Interviewer: What is the target?

Designer: The ribonuclease VapC from Pseudomonadota, possibly just one domain of it. The site is a patch of helices and loops that mixes charged and nonpolar side chains.

Interviewer: Here is the target sequence: MTTFLDTNVLVYAQGDGSKAEIARKAILDGGTISVQVLNECASVLRRKFHLEWDAVEAVVEDVCTALGAVRSLDVSTHTEALDLARTHGLNFYDALILASALQAGCEVVLTEDLQAGRRIAGLTIVNPFA

And the starting binder, a nanobody: EVQLQASGGGFVQPGGSLRLSCAASGATSSIYLMGWFRQAPGKEREFVSAIEWGGGDTHYYADSVKGRFTISRDNSKNTVYLQMNSLRAEDTATYYCAWDDSESRHGFTWYWGQGTQVTVSS

In silico complex, binder last:
Amino acid sequence: MTTFLDTNVLVYAQGDGSKAEIARKAILDGGTISVQVLNECASVLRRKFHLEWDAVEAVVEDVCTALGAVRSLDVSTHTEALDLARTHGLNFYDALILASALQAGCEVVLTEDLQAGRRIAGLTIVNPFA
Amino acid sequence: EVQLQASGGGFVQPGGSLRLSCAASGATSSIYLMGWFRQAPGKEREFVSAIEWGGGDTHYYADSVKGRFTISRDNSKNTVYLQMNSLRAEDTATYYCAWDDSESRHGFTWYWGQGTQVTVSS
Repeated sequence: MTTFLDTNVLVYAQGDGSKAEIARKAILDGGTISVQVLNECASVLRRKFHLEWDAVEAVVEDVCTALGAVRSLDVSTHTEALDLARTHGLNFYDALILASALQAGCEVVLTEDLQAGRRIAGLTIVNPFA
Repeated sequence: EVQLQASGGGFVQPGGSLRLSCAASGATSSIYLMGWFRQAPGKEREFVSAIEWGGGDTHYYADSVKGRFTISRDNSKNTVYLQMNSLRAEDTATYYCAWDDSESRHGFTWYWGQGTQVTVSS
């Protein structure tokens, strides 16, 4: 099963509690992310938690080490995201996450967002924290 | 609108303890996280800890306070606590309670309450 991890999984993994434990397990099980997920994670760590850049870099490095290759974004991904946003009434950055997941051949997207249980373009949206 | 009332600051010797409280009132259904920041004179405000509002157990600590500070919540009183143990001189600061209204990746706004002074000195 090929699983794509949304940004909130990475952010929960930095904290404590049951959601943090679930998130860390999901990362250790070996999911896929994109550069957009890393960009959003870095933004959250800076804006919400005021981490210094060295600490942000360390988190990103650990995630990349745990997950291996991180998918790049290109015009094809952007174009698919526009179509998904239009067709499914999605916020564009949510659509960009889904486009990356589709292009990676993922079947499941783990996220607390995007209405768990919903299927979008053949992807199953699963809230692992529910 | 959410209103925050912080209390519990004071003077304490190194190694001592204090417990800060932050009571929330008003439109508290808008709250996603409650948190604590601190600001020493001449320094930027820094994150200390945050806890999920409502029924979850999600919480966060800055590395500088892990193992010494504990954040907790009493839903019946709409109050968040910061138990500060093993206090050090560098913990001296004005401590601010804050709330955050968004679980969305797109809305990261902290709203600040009044500060309470913590002074750790021998």

How should we read the results?

Designer: All structures and binding effects here are computed predictions, not laboratory measurements. Numbering runs sequentially along each chain, with no antibody scheme. Each mutant is built on and compared with the reference, the best design so far.

Interviewer: Would arginine 105 to tryptophan, with tryptophan 110 to serine, make the binder worse or better?

Designer: Worse, as predicted. In the binder's CDR3 loop, Arg105 forms salt bridges with the target's Asp6, Glu40 and Asp94, while Trp110 rests against the target's Lys48 and hydrogen bonds to its backbone. The mutant cannot be placed reliably, and either edit could be responsible.

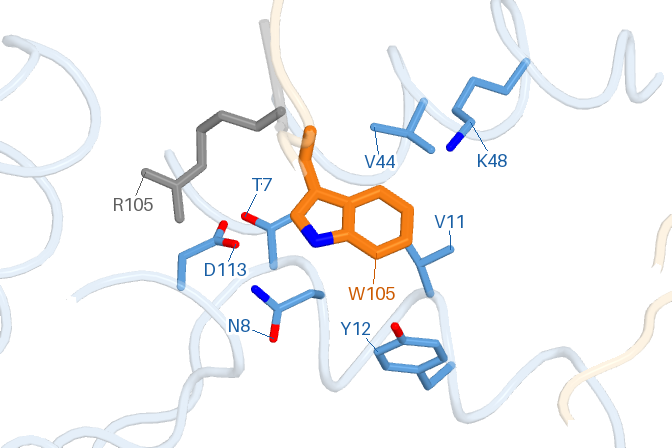
Arginine 105 to tryptophan near the target's Val11, Tyr12 and Val44, with the old side chain gray, the new one orange and target residues blue. Each close-up shows one of several predicted models, with close polar atoms joined by dashes; the text counts only contacts that most of the models share.

Interviewer: How would you categorise tyrosine 32 to valine with aspartate 100 to valine?

Designer: Affinity-reducing, in the prediction. Tyr32 in CDR1 hydrogen bonds to the target's Tyr12, and Asp100 in CDR3 pairs with the target's Lys48. Valine's side chain can do neither job, though with no dependable mutant structure the two losses cannot be weighed.

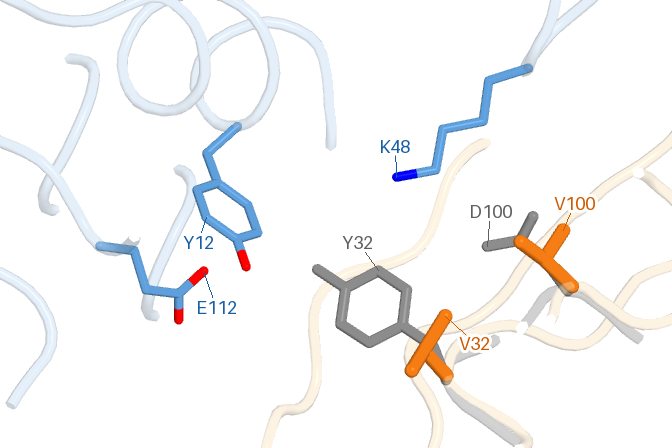
Tyrosine 32 to valine and aspartate 100 to valine, with the target's Tyr12, Lys48 and Glu112.

Interviewer: Is arginine 105 to phenylalanine a downgrade from the reference?

Designer: No, it is predicted to be a lateral move, so the arginine stays. The salt bridges disappear, but the ring settles against the target's Thr7, Asn8, Val11 and Val44. Burying a nonpolar ring there seems to make up for the lost charge pairing.

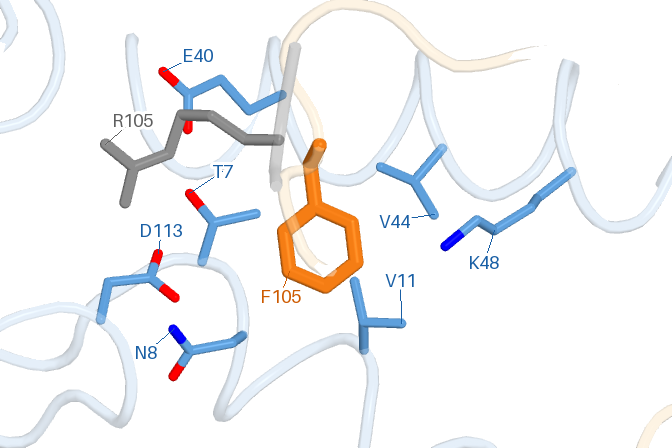
Arginine 105 to phenylalanine among the target's Thr7, Asn8, Val11, Glu40 and Val44.

Interviewer: Does glutamate 52 to methionine, with serine 102 to glycine, leave affinity intact?

Designer: No, predicted affinity drops sharply. Glu52 in CDR2 forms a salt bridge with the target's Lys19, whereas Ser102 in CDR3 only grazes the target's Lys48. Methionine lacks the charge, and glycine may loosen the loop. No clear binding arrangement emerges to distinguish these explanations.

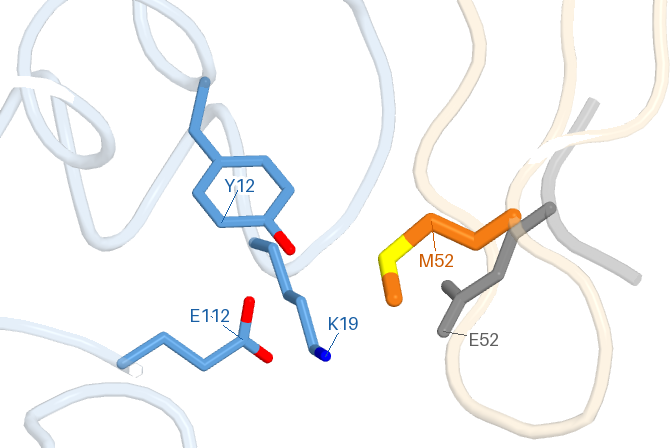
Glutamate 52 to methionine, with the target's Tyr12, Lys19 and Glu112.

Interviewer: Is histidine 59 to phenylalanine, with aspartate 100 to glutamine, likely to gain or lose affinity?

Designer: It is expected to lose a great deal. His59 in CDR2 lies against the target's Asp16, and their backbones hydrogen bond. Phenylalanine would put a nonpolar ring by that acid, while glutamine gives up the salt bridge to the target's Lys48. Both are plausible costs, but the mutant's position is too uncertain to say more.

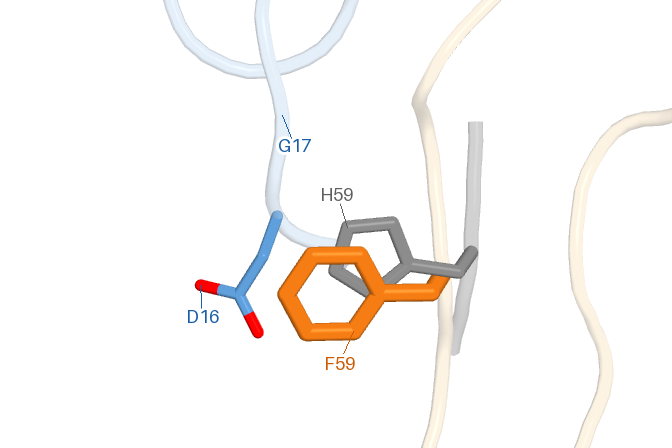
Histidine 59 to phenylalanine beside the target's Asp16 and Gly17.

Interviewer: Your verdict on histidine 59 to arginine: tighter, looser or the same?

Designer: Tighter, by prediction, and it becomes the reference. The backbone hydrogen bond to the target's Asp16 survives, although the packing against it goes. Elsewhere, the binder's Tyr60 reaches the target's Gln14, and the binder's Glu52 comes near the like-charged Glu112 of the target. These contacts do not clearly explain the gain. A positive charge near Asp16 may help, but no salt bridge appears.

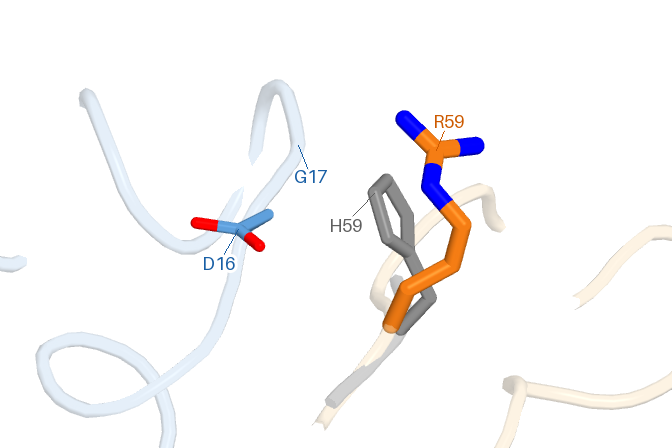
Histidine 59 to arginine beside the target's Asp16 and Gly17.

Interviewer: Would threonine 58 to glycine make binding worse or better?

Designer: Much worse, the prediction says. Thr58 in CDR2 sits against the target's Tyr12, and without its side chain the binder has no trustworthy placement. Glycine probably leaves a gap by that ring and may make the loop floppier.

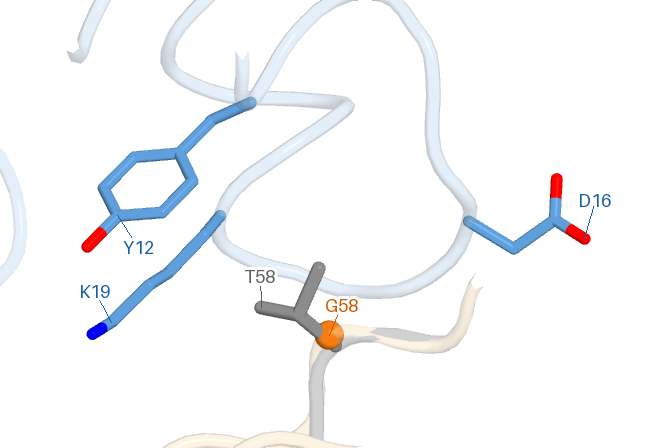
Threonine 58 to glycine, with the target's Tyr12, Asp16 and Lys19.

Interviewer: Categorise aspartate 100 to asparagine with glutamate 103 to glycine.

Designer: Affinity-reducing, as modelled. Asparagine keeps aspartate's shape without its charge, and the salt bridge to the target's Lys48 fades to a slight touch. Glu103 in CDR3 has no consistent target contact, and glycine there just brushes Lys48. The lost bridge is the likelier cause, though this pair cannot establish that.

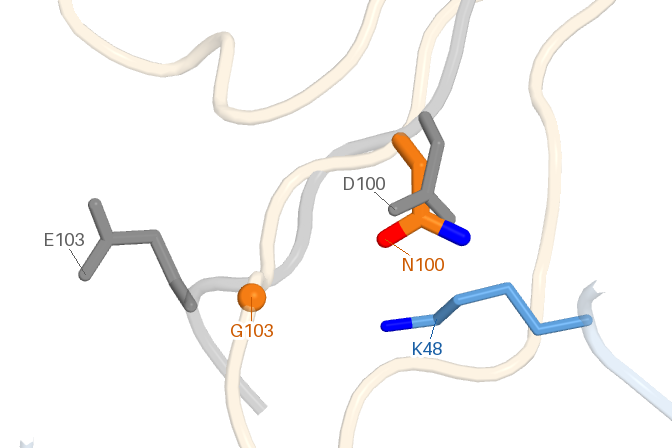
Aspartate 100 to asparagine and glutamate 103 to glycine near the target's Lys48.

Interviewer: Should phenylalanine 108 to leucine count as a downgrade?

Designer: No, its predicted binding is about level, and the reference stands. Phe108 in CDR3 leans on the target's Arg47 and Lys48. Leucine keeps Arg47 and trades Lys48 for Val44, so an aromatic ring appears unnecessary here.

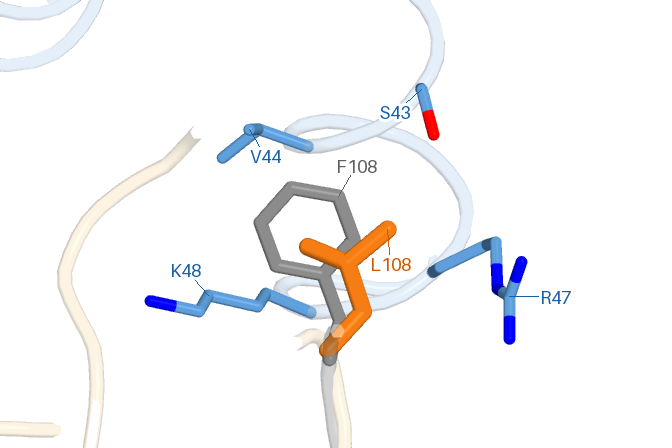
Phenylalanine 108 to leucine, with the target's Val44, Arg47 and Lys48.

Interviewer: Does affinity hold with threonine 58 to leucine and phenylalanine 108 to tyrosine?

Designer: Predicted affinity actually rises greatly, and both edits enter the reference. Leu58 keeps the contact with the target's Tyr12 and extends to its Lys19, plausibly covering the lysine's hydrocarbon stem. Tyr108 retains the target's Arg47 but lets go of Lys48. The binder's Leu33 also gains contact with the target's Phe49. Better nonpolar packing could explain the gain, but neither edit can claim it alone.

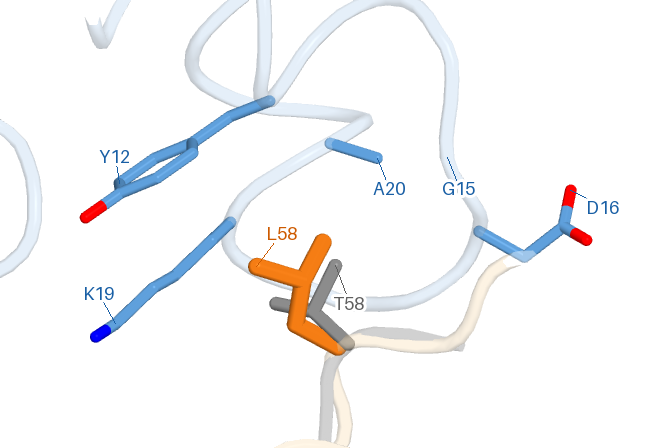
Threonine 58 to leucine, with the target's Tyr12, Asp16 and Lys19.

Interviewer: Would you expect leucine 33 to glutamine to gain or lose affinity?

Designer: A heavy loss is predicted. Leu33 in CDR1 nestles against the target's Phe49, whereas glutamine only skims its Lys48. The binder's framework residue Phe47 also loses the target's His50, although the binder's Leu58 picks up the target's Ala20. A polar amide seems a poor replacement for leucine beside an aromatic ring.

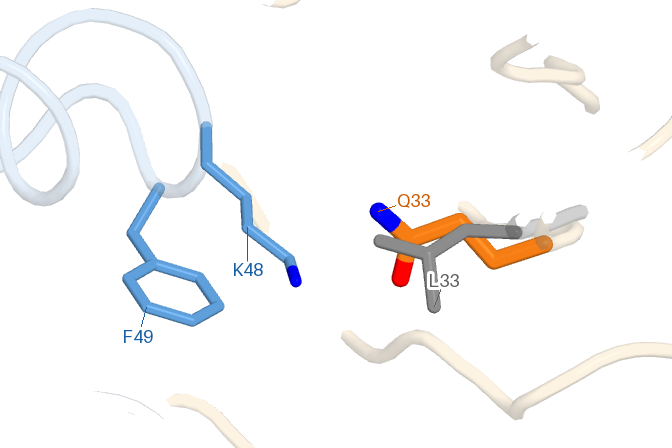
Leucine 33 to glutamine near the target's Lys48 and Phe49.

Interviewer: Aspartate 100 to threonine: tighter, looser or the same?

Designer: Looser, in the computed comparison. Threonine makes only glancing contact with the target's Lys48, where aspartate forms a salt bridge. This edit comes alone, so it is the clearest evidence that the negative charge matters, and it fits the earlier mutants at this position.

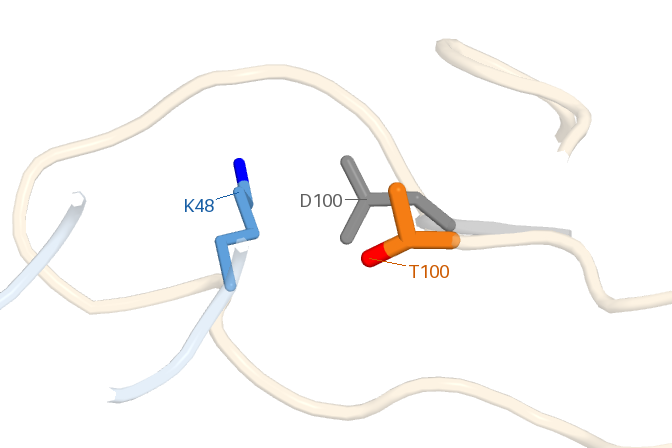
Aspartate 100 to threonine beside the target's Lys48.

Interviewer: Is the binder worse or better with aspartate 57 to proline and tyrosine 108 to glycine?

Designer: It is predicted to be worse. Asp57 in CDR2 fits against the target's Gly17 and Ser18, hydrogen bonding to both the backbone and side chain of Ser18. Proline loses those bonds and hardly reaches the target's Asp16 and Gly17. Gly108 keeps only a trace of contact with the target's Arg47. The binder's His106 gains a backbone hydrogen bond to Arg47, and its Leu58 meets the target's Ala20, but these apparently do not compensate.

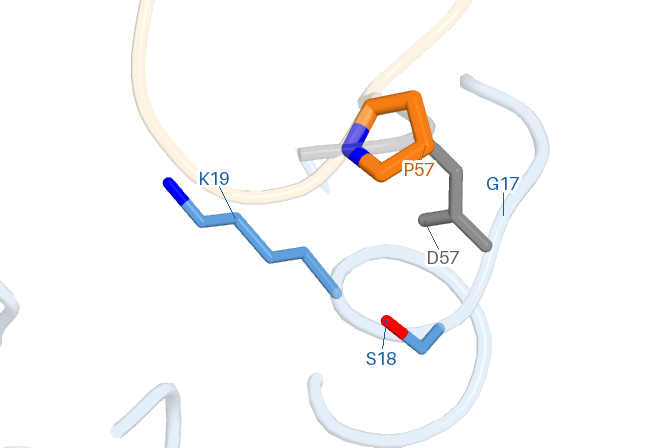
Aspartate 57 to proline, with the target's Gly17, Ser18 and Lys19.

Interviewer: Which category fits glutamate 52 to proline with aspartate 100 to serine?

Designer: Strongly affinity-reducing, by prediction. Pro52 has no lasting target contact, so the salt bridge to the target's Lys19 goes. Ser100 hydrogen bonds to the target's Lys48, but without charge pairing. The binder's Leu33 also loses the target's Phe49, while its Leu58 gains the target's Ala20. Giving up both lysine pairings probably outweighs any relief from the repulsion between Glu52 and the target's Glu112, and proline may distort CDR2 as well.

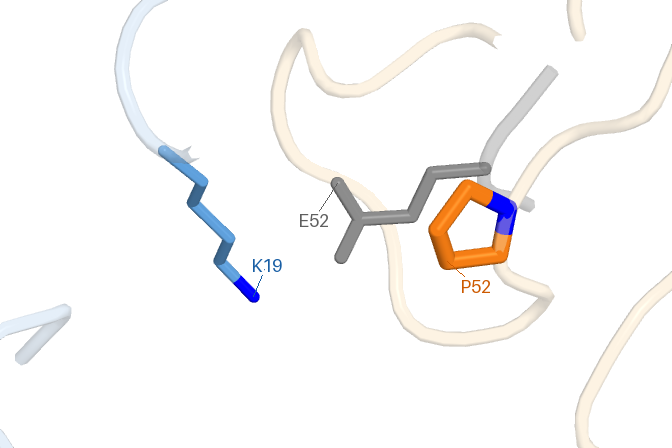
Glutamate 52 to proline near the target's Lys19.

Interviewer: Is leucine 58 to tyrosine a downgrade?

Designer: Yes, a large predicted downgrade. Tyrosine keeps the target's Tyr12, touches its Gly15 and hydrogen bonds to the backbone of its Val11, but abandons its Lys19. The binder's Tyr60 also gains the target's Leu51. The new contacts do not account for so poor a result. Taken with glycine, it suggests that position 58 needs a side chain of moderate size.

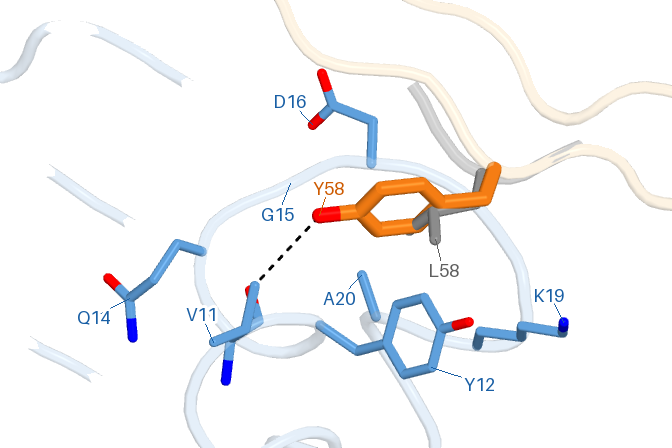
Leucine 58 to tyrosine among the target's Val11, Tyr12, Gly15 and Lys19.

Interviewer: Does tyrosine 108 to serine leave affinity intact?

Designer: Yes, predicted affinity is roughly intact, and the reference is unchanged. Serine gives up the ring's packing against the target's Arg47 and merely brushes Arg47 and Lys48. That tolerance hints that the earlier paired edits acted mainly through positions 58 and 57, although serine is no exact stand-in for phenylalanine or glycine.

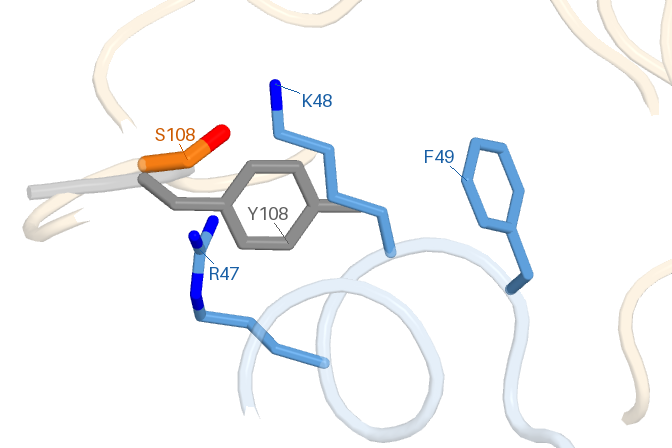
Tyrosine 108 to serine, with the target's Arg47, Lys48 and Phe49.

Interviewer: Which design is best overall?

Designer: The one carrying threonine 58 to leucine, histidine 59 to arginine and phenylalanine 108 to tyrosine. It is predicted to bind far better than the start, with moderate confidence in the modelled interface.

Its sequence is: EVQLQASGGGFVQPGGSLRLSCAASGATSSIYLMGWFRQAPGKEREFVSAIEWGGGDLRYYADSVKGRFTISRDNSKNTVYLQMNSLRAEDTATYYCAWDDSESRHGYTWYWGQGTQVTVSS

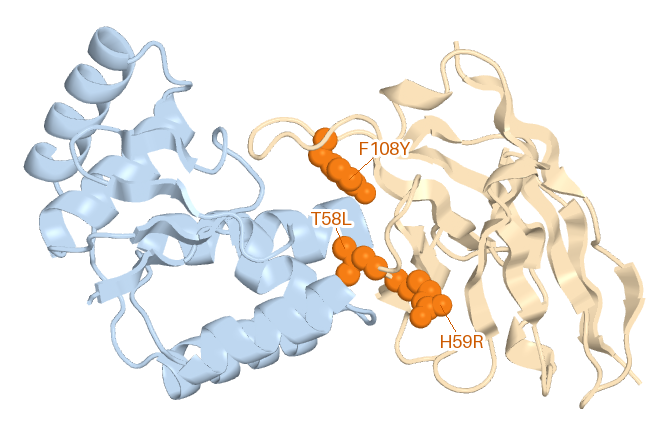
The whole final complex, with the target pale blue, the binder pale orange and the side chains that differ from the start as orange spheres.

Interviewer: What does this target want from a binder?

Designer: The predictions favor a medium-sized nonpolar side chain at binder position 58, against the target's Tyr12 and Lys19, and leucine at 33, against its Phe49. They favor aspartate at 100 for the target's Lys48, and arginine over histidine at 59 beside its Asp16. The binder's Glu52, paired with Lys19, and Asp57, bonded to Ser18, look worth keeping, as do its Tyr32 and Trp110, though each changes only alongside another edit.

There is more freedom at 105, where arginine and phenylalanine fare alike through different contacts, and at 108, which tolerates leucine or serine. The predictions argue against glycine or tyrosine at 58, glutamine at 33 and neutral replacements at 100, and less certainly against proline at 52 or 57.